Engineering a Nanobody Against the Repressor SdpR

A helix of the transcriptional repressor SdpR, from Nitrososphaeraceae, presents a tryptophan that meets three aromatic side chains of the starting binder, a 122-residue nanobody. All structures and binding effects described here are computed predictions, not measurements.

Target sequence: MTGSLWKALAEDNRRRILLLLREHEMYPTEIAKHFDTTLAAVSTNLRILKDADLIKETREGQKKRYSINPKTTMEIKDFFDKMWGQSLEDLKVFVEEKSNKEKEKK

Starting nanobody: QVQLAESGGGLVQAGGSLRLSCAASGRSLVWLPMGWFRQAPGKERDFVAGIIVFLDITYYADSVKGRFTITRDNYKNTLYLQMDSLKPEDTAVYYCKGINISLRSGEPSEVWGQGTLVTVSS

The predicted pose of the binder on its target:
């Protein structure tokens, strides 16, 4: 996992958005109903999550609908599966090695 | 500054139950990856149970499946471990662990509690 991925996961509301999107795809207005905040703040968090490849945006005419990105969430699950048996330093090295392999394949 | 504090340990007879608590302070850690570990005398620290709320995933070591339940209370910023059908081999110091992710750098770090002793007598 990259540093931008960790930053996207660091804020509580962004993690709450991910949990909501586990259930089904949602529009920003639907997501905003679950928070005591503005639609603009929700949209900012959605942009951060999208830029980290944690969620996907689908255009429906003038509206945008968001869904979990299963590839990235599976990578996160695999990371934490290993975390329970390893120290954080070992997990940090693993993340760096995976990132380098992705760059080498391009 | 994130801190974790365990409580709820004690002496209990085999077949009994205990509920451990892990109170977090400094920020909301209940939404981050959190878990319970235990260390019996003379042994290494072993995984017991873990939770990743934003993925809706819980984990249990085989030795505790069906007997232990990990839960959380976001309002109290507290992680729980309900331990039922306790056995003498469950005797250990139980530790709460969380993964804190820095809001500034995004760098993850481990946070551990001080531990709470559970003794299960036969």

Numbering is sequential along each chain, and residues belong to the binder unless marked as the target's. The tryptophan, target Trp84, lies against framework residues Phe37 and Phe47 and against Tyr59 of CDR2, the second binding loop. Each mutant is built from and compared with the current lead, initially the starting nanobody.

Mutant 1. Pro33Gln/Ile52Pro/Leu55Gly is a predicted loser for binding, by a wide margin. In the lead, Pro33 (CDR1) and Ile52 (CDR2) rest on target Phe80, while Leu55 covers target Thr73 and Ile76. The mutant cannot be placed reliably, plausibly because the edits disturb all these nonpolar contacts at once.

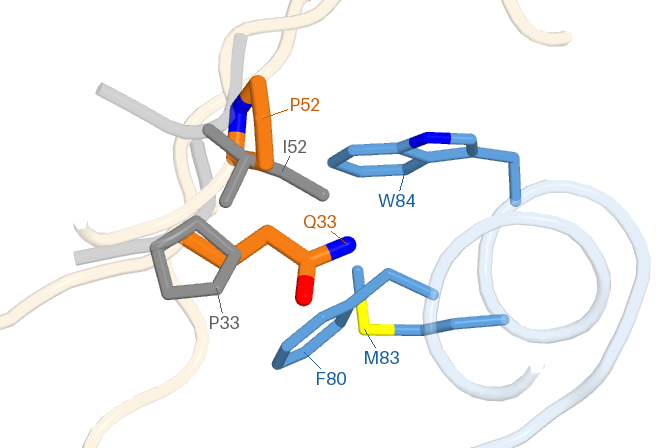
Pro33Gln/Ile52Pro is overlaid on the earlier pose near target Phe80, Met83 and Trp84, with old side chains gray, new ones orange and target residues blue. The close-ups each come from a single predicted structure, whose polar contacts are dashed; only those that persist from model to model count as bonds in the text.

Mutant 2. If Ile99Val/Leu103Lys/Pro108Leu is applied to CDR3, predicted binding goes up. Val99 keeps target Met83 and adds target Phe80. Lys103 forms a salt bridge with target Glu11, which leucine only leaned against. Leu108 retains target Trp6 and exchanges target Leu88 for target Phe79. Charge pairing and hydrophobic fit may both contribute, and this mutant becomes the current lead.

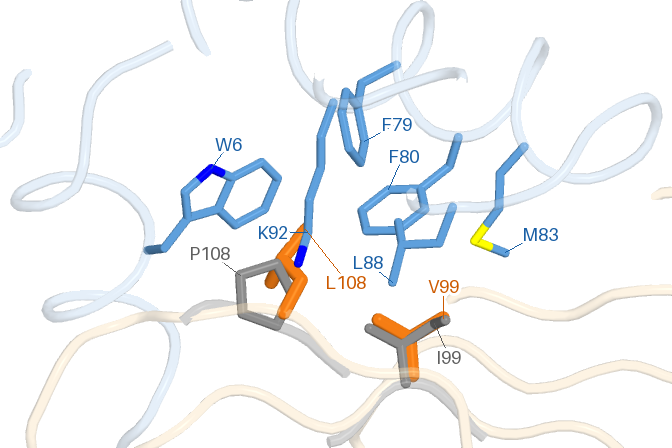
Pro108Leu and Ile99Val appear with target Trp6, Phe79, Phe80 and Met83.

Mutant 3. Next is Pro33Val/Ser105Ala/Gly106Asp, and predicted affinity worsens sharply. Val33 adds target Trp84 and Ala105 settles against target Lys7, while Asp106 only grazes the surface. However, the binder shifts, and Arg27 loses its hydrogen bond to the backbone of target Ala10. The contacts alone do not explain so large a loss.

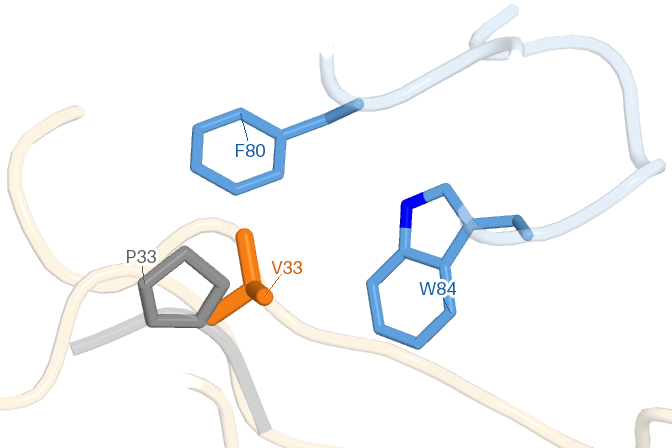
Pro33Val is shown beside target Phe80 and Trp84.

Mutant 4. As a variant of the current lead, Pro33Ala/Val53Thr/Ile101Val is a stronger predicted binder. Ala33 reaches target Trp84 as well as target Phe80, perhaps because a lone methyl group fits close to both rings. Thr53 stays peripheral, and Val101 in CDR3 keeps target Trp6 and Ala10 but releases target Leu9. Arg27 loses the same hydrogen bond as in mutant 3, so that bond appears dispensable. All three edits are carried forward.

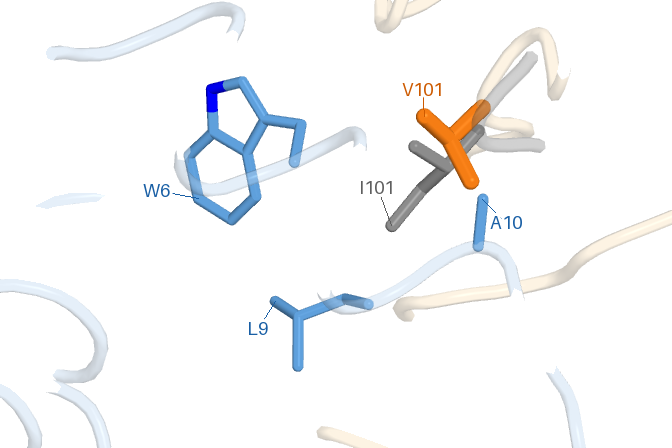
Ile101Val is shown with target Trp6, Leu9 and Ala10.

Mutant 5. The computed binding outcome for Ile52Glu/Leu55Val/Leu108Ile is a loss. Glu52 puts a carboxylate where isoleucine met target Phe80, probably a poor setting for a charge. Val55 touches target Leu19 and Arg22 but lacks Leu55's backbone hydrogen bond to the latter. Ile108 keeps leucine's partners, while the binder as a whole shifts.

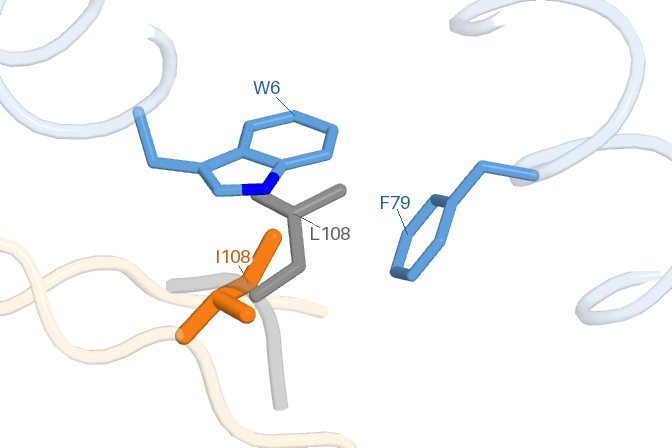
Leu108Ile is shown against target Trp6 and Phe79.

Mutant 6. Asp56Glu/Thr58Ile/Ser102Asn can be called neutral for predicted binding. In CDR2, Glu56 trades aspartate's salt bridge with target Arg22 for contact with target Leu19, which suggests that the bridge is replaceable. Ile58 and Asn102 make no lasting contact, and the lead is unchanged.

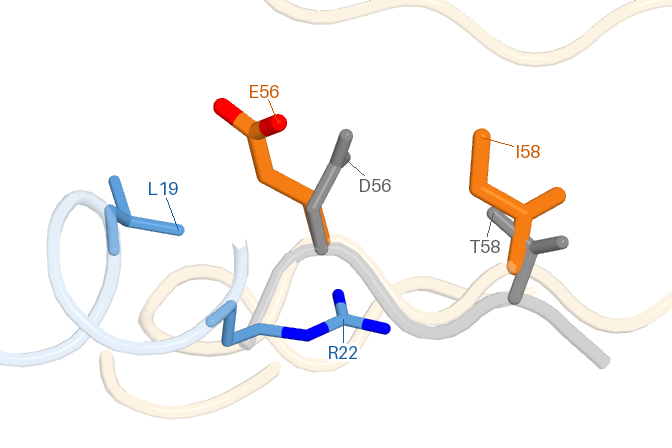
Asp56Glu and Thr58Ile appear with target Leu19 and Arg22.

Mutant 7. If Ala33Tyr/Met34Val is applied to CDR1, binding is expected to go down. Tyr33 meets target Phe80 and Trp84, as alanine does, and Val34 loses a faint contact with the latter. Ile57 and Tyr59 both let go of target Lys77, so the bulky ring may be displacing CDR2.

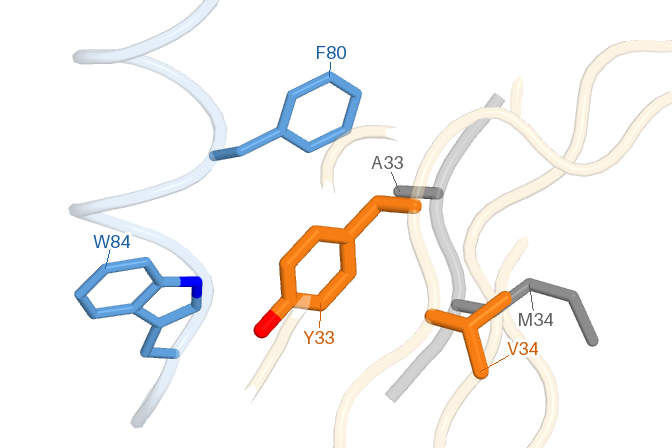
Ala33Tyr and Met34Val appear with target Phe80 and Trp84.

Mutant 8. With Asp56Asn/Leu108Gln, modelled affinity worsens. Asn56 gives up the salt bridge to target Arg22, and polar Gln108 largely abandons leucine's contacts with target Trp6 and Phe79. Since mutant 6 tolerates losing the bridge, the missing hydrophobic packing is the likelier cause.

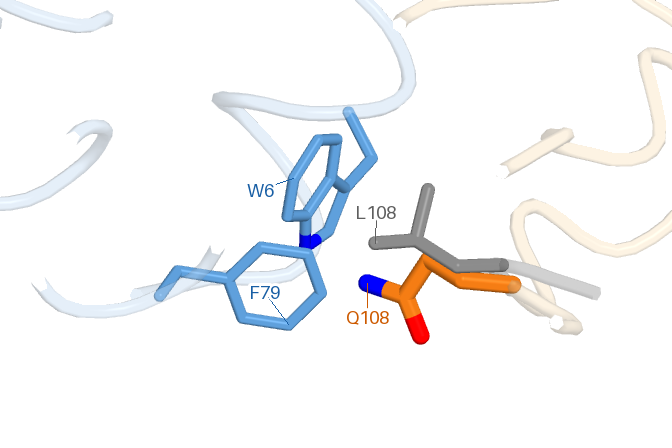
Leu108Gln is shown with target Trp6 and Phe79.

Mutant 9. As a variant of the current lead, Ala33Ser/Ile57Phe/Val99Pro is predicted to be a far weaker binder. The replaced residues together cover target Lys77, Phe80, Met83 and Trp84. No dependable model of the new complex emerges, though a hydroxyl beside the aromatic rings and a proline constraining CDR3 are both possible causes.

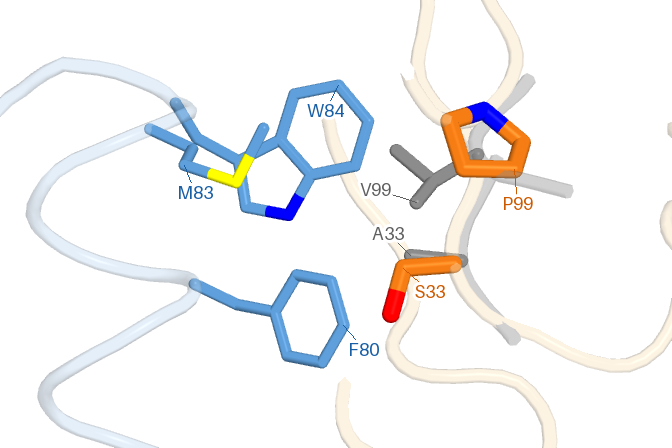
Ala33Ser and Val99Pro are overlaid on the earlier pose near target Phe80, Met83 and Trp84.

Mutant 10. The predicted binding outcome for Met34Trp/Tyr59Val/Gly106Glu is a loss. Tyr59 hydrogen-bonds to the backbone of target Lys77 and lies across target Asp81 and Trp84. In a shifted pose, Val59 keeps only the tryptophan and adds target Leu88, perhaps being too short to span the original patch. Trp34 stays marginal, and Glu106 meets target Lys7.

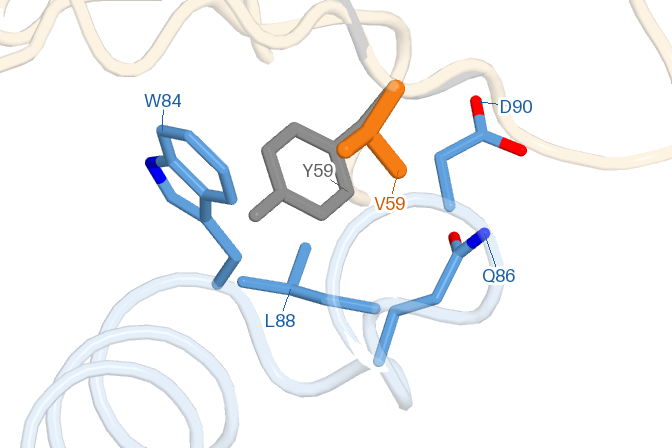
Tyr59Val is shown with target Trp84, Gln86, Leu88 and Asp90.

Mutant 11. Phe54Pro/Ser102Asn is a predicted loser for binding. Phe54 in CDR2 sits among target Leu9, Arg15 and Ile76, and proline reaches only the first two. Ser102Asn also occurs in the neutral mutant 6, which points to the lost ring, or proline's rigid backbone, as the cause.

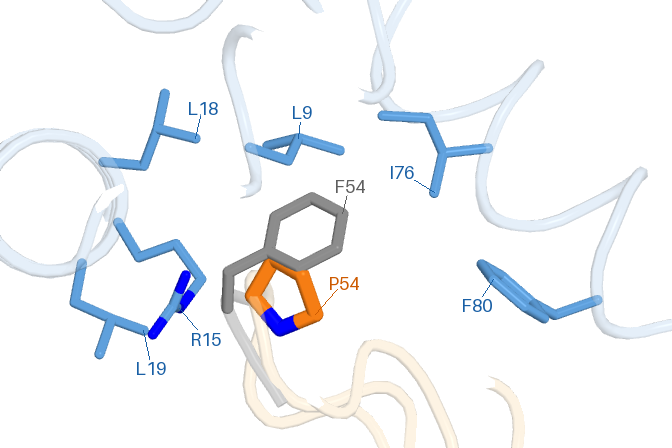
Phe54Pro is shown among target Leu9, Arg15, Leu18 and Ile76.

Mutant 12. If Thr53Arg/Leu55Ser is applied, predicted binding falls steeply. In the lead, Thr53 skims target Leu19 and the Leu55 backbone hydrogen-bonds to target Arg22. The mutant's position is uncertain, but a long positive side chain near that arginine, or the removal of leucine's bulk, could unsettle CDR2.

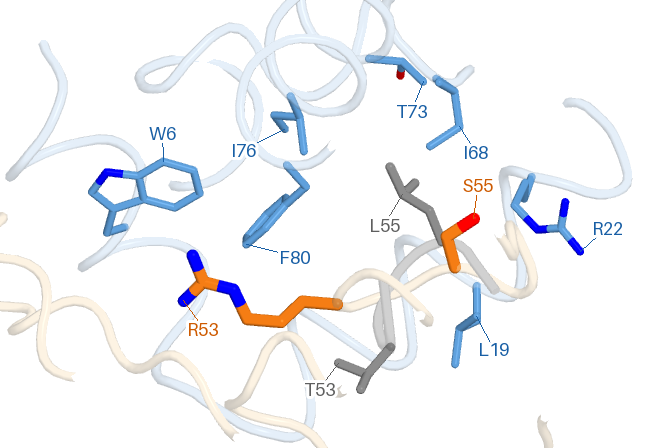
Leu55Ser and Thr53Arg are overlaid on the earlier pose near target Leu19, Arg22, Thr73 and Ile76.

Mutant 13. Next is Phe54Tyr/Leu55Glu/Ser102Lys, and computed affinity worsens. Tyr54 keeps target Arg15 but loses target Leu9 and Ile76, suggesting that its hydroxyl suits these nonpolar neighbors poorly. Glu55 also loses the backbone hydrogen bond to target Arg22, so the cause may be shared. Lys102 remains peripheral.

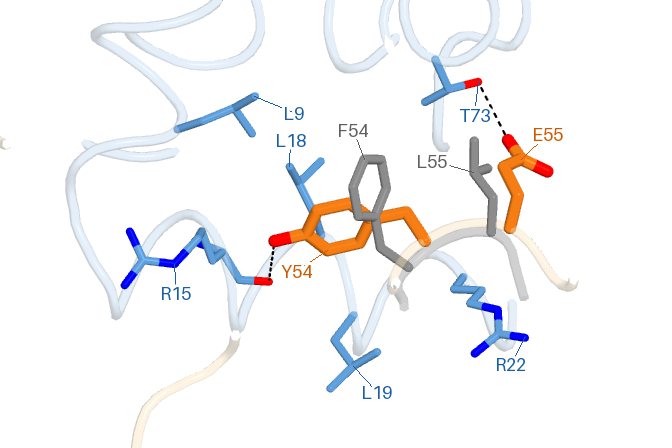
Phe54Tyr and Leu55Glu appear with target Leu9, Arg15, Leu19 and Arg22.

Mutant 14. As a variant of the current lead, Met34Leu/Tyr59Leu/Glu110Asp is predicted to bind about equally well. Leu59 lacks tyrosine's hydrogen bond but still spans target Lys77 and Trp84, so nonpolar reach may compensate. Positions 34 and 110 make only glancing contacts before and after. The edits are not kept.

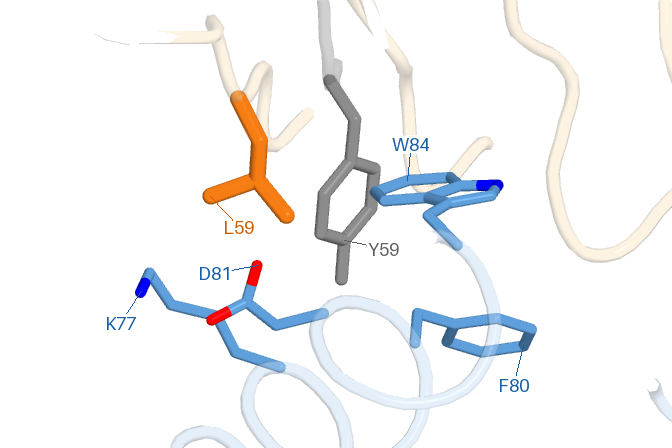
Tyr59Leu is shown with target Lys77, Phe80, Asp81 and Trp84.

Mutant 15. The predicted binding outcome for Trp31Val/Tyr59Trp is a gain. Trp59 gives up tyrosine's hydrogen bond, but spreads over target Lys77, Phe80, Asp81 and Trp84 and forms a new one with the aspartate. Position 31 has no persistent contact in either design, making the broad indole ring the likelier contributor, although it is not tested alone. This mutant becomes the current lead.

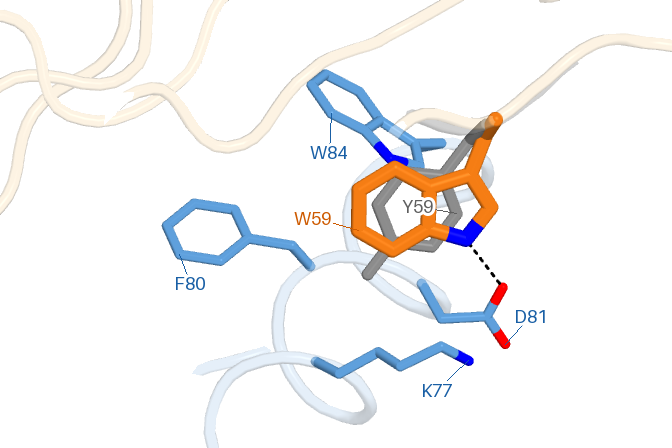
Tyr59Trp is shown with target Lys77, Phe80, Asp81 and Trp84.

Mutant 16. Gly35Ala/Gly50Ala/Ser102Asn rates as neutral for predicted binding. Both new methyl groups press on target Trp84, which the glycines hardly reach, while Asn102 makes no stable contact. Extra contact need not mean stronger predicted binding, and the lead stands.

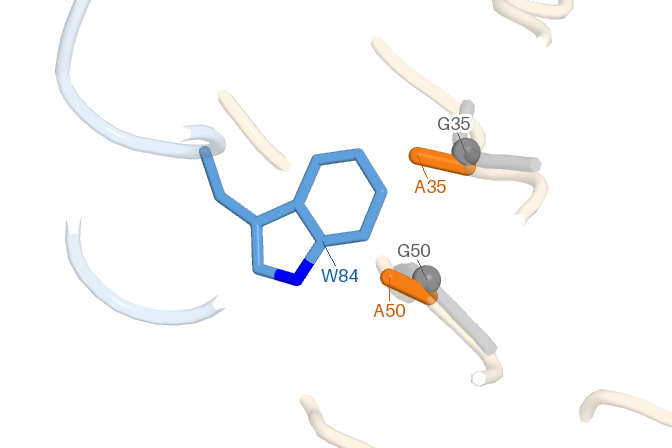
Gly35Ala and Gly50Ala appear beside target Trp84.

Mutant 17. If Ile52Leu/Val99Met is applied, binding is expected to go down. Leu52 keeps target Phe80 and adds target Ile76, while Met99 retains target Phe80 and Met83. These contacts do not explain the loss, though both edits remove β-branched side chains, whose shape may matter here.

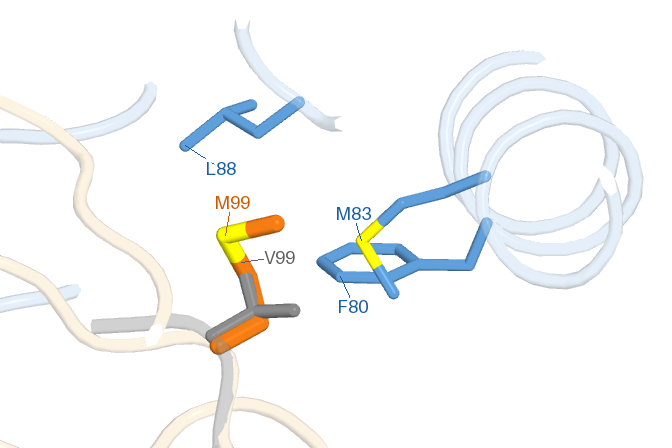
Val99Met is shown with target Phe80, Met83 and Leu88.

The best design overall is mutant 15, which is predicted to bind far better than the starting nanobody. It carries Trp31Val/Pro33Ala/Val53Thr/Tyr59Trp/Ile99Val/Ile101Val/Leu103Lys/Pro108Leu, and its interface is modelled with confidence.

Final nanobody: QVQLAESGGGLVQAGGSLRLSCAASGRSLVVLAMGWFRQAPGKERDFVAGIITFLDITWYADSVKGRFTITRDNYKNTLYLQMDSLKPEDTAVYYCKGVNVSKRSGELSEVWGQGTLVTVSS

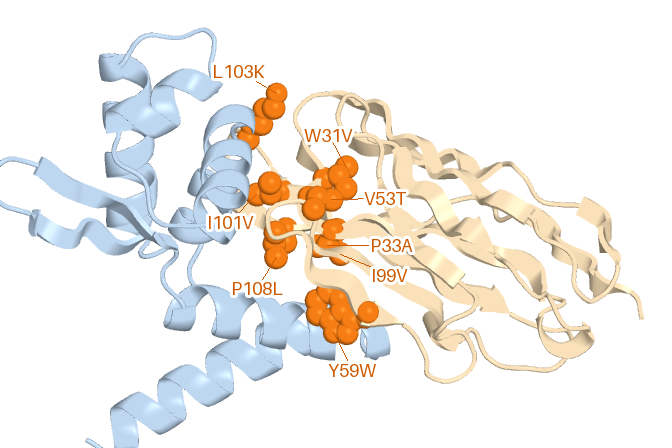
The final complex shows the target in pale blue and the binder in pale orange, with side chains that differ from the start as orange spheres.

The predictions favor a closely fitted hydrophobic surface around target Phe80 and Trp84: a small alanine at binder position 33, β-branched Ile52 and Val99, framework Phe37 and Phe47, and a broad aromatic at 59 that can also hydrogen-bond to target Asp81. Nearby, they favor Phe54 against target Leu9 and Ile76, Leu55 with its backbone bonded to target Arg22, and aliphatic Val101 and Leu108 against target Trp6.

Binder positions 56, 58 and 102 appear tolerant. The predictions disfavor bulk at 33, proline at 52, 54 or 99, and polar or charged replacements at 52, 54, 55 and 108. Because every mutant combines edits, each of these preferences remains an inference.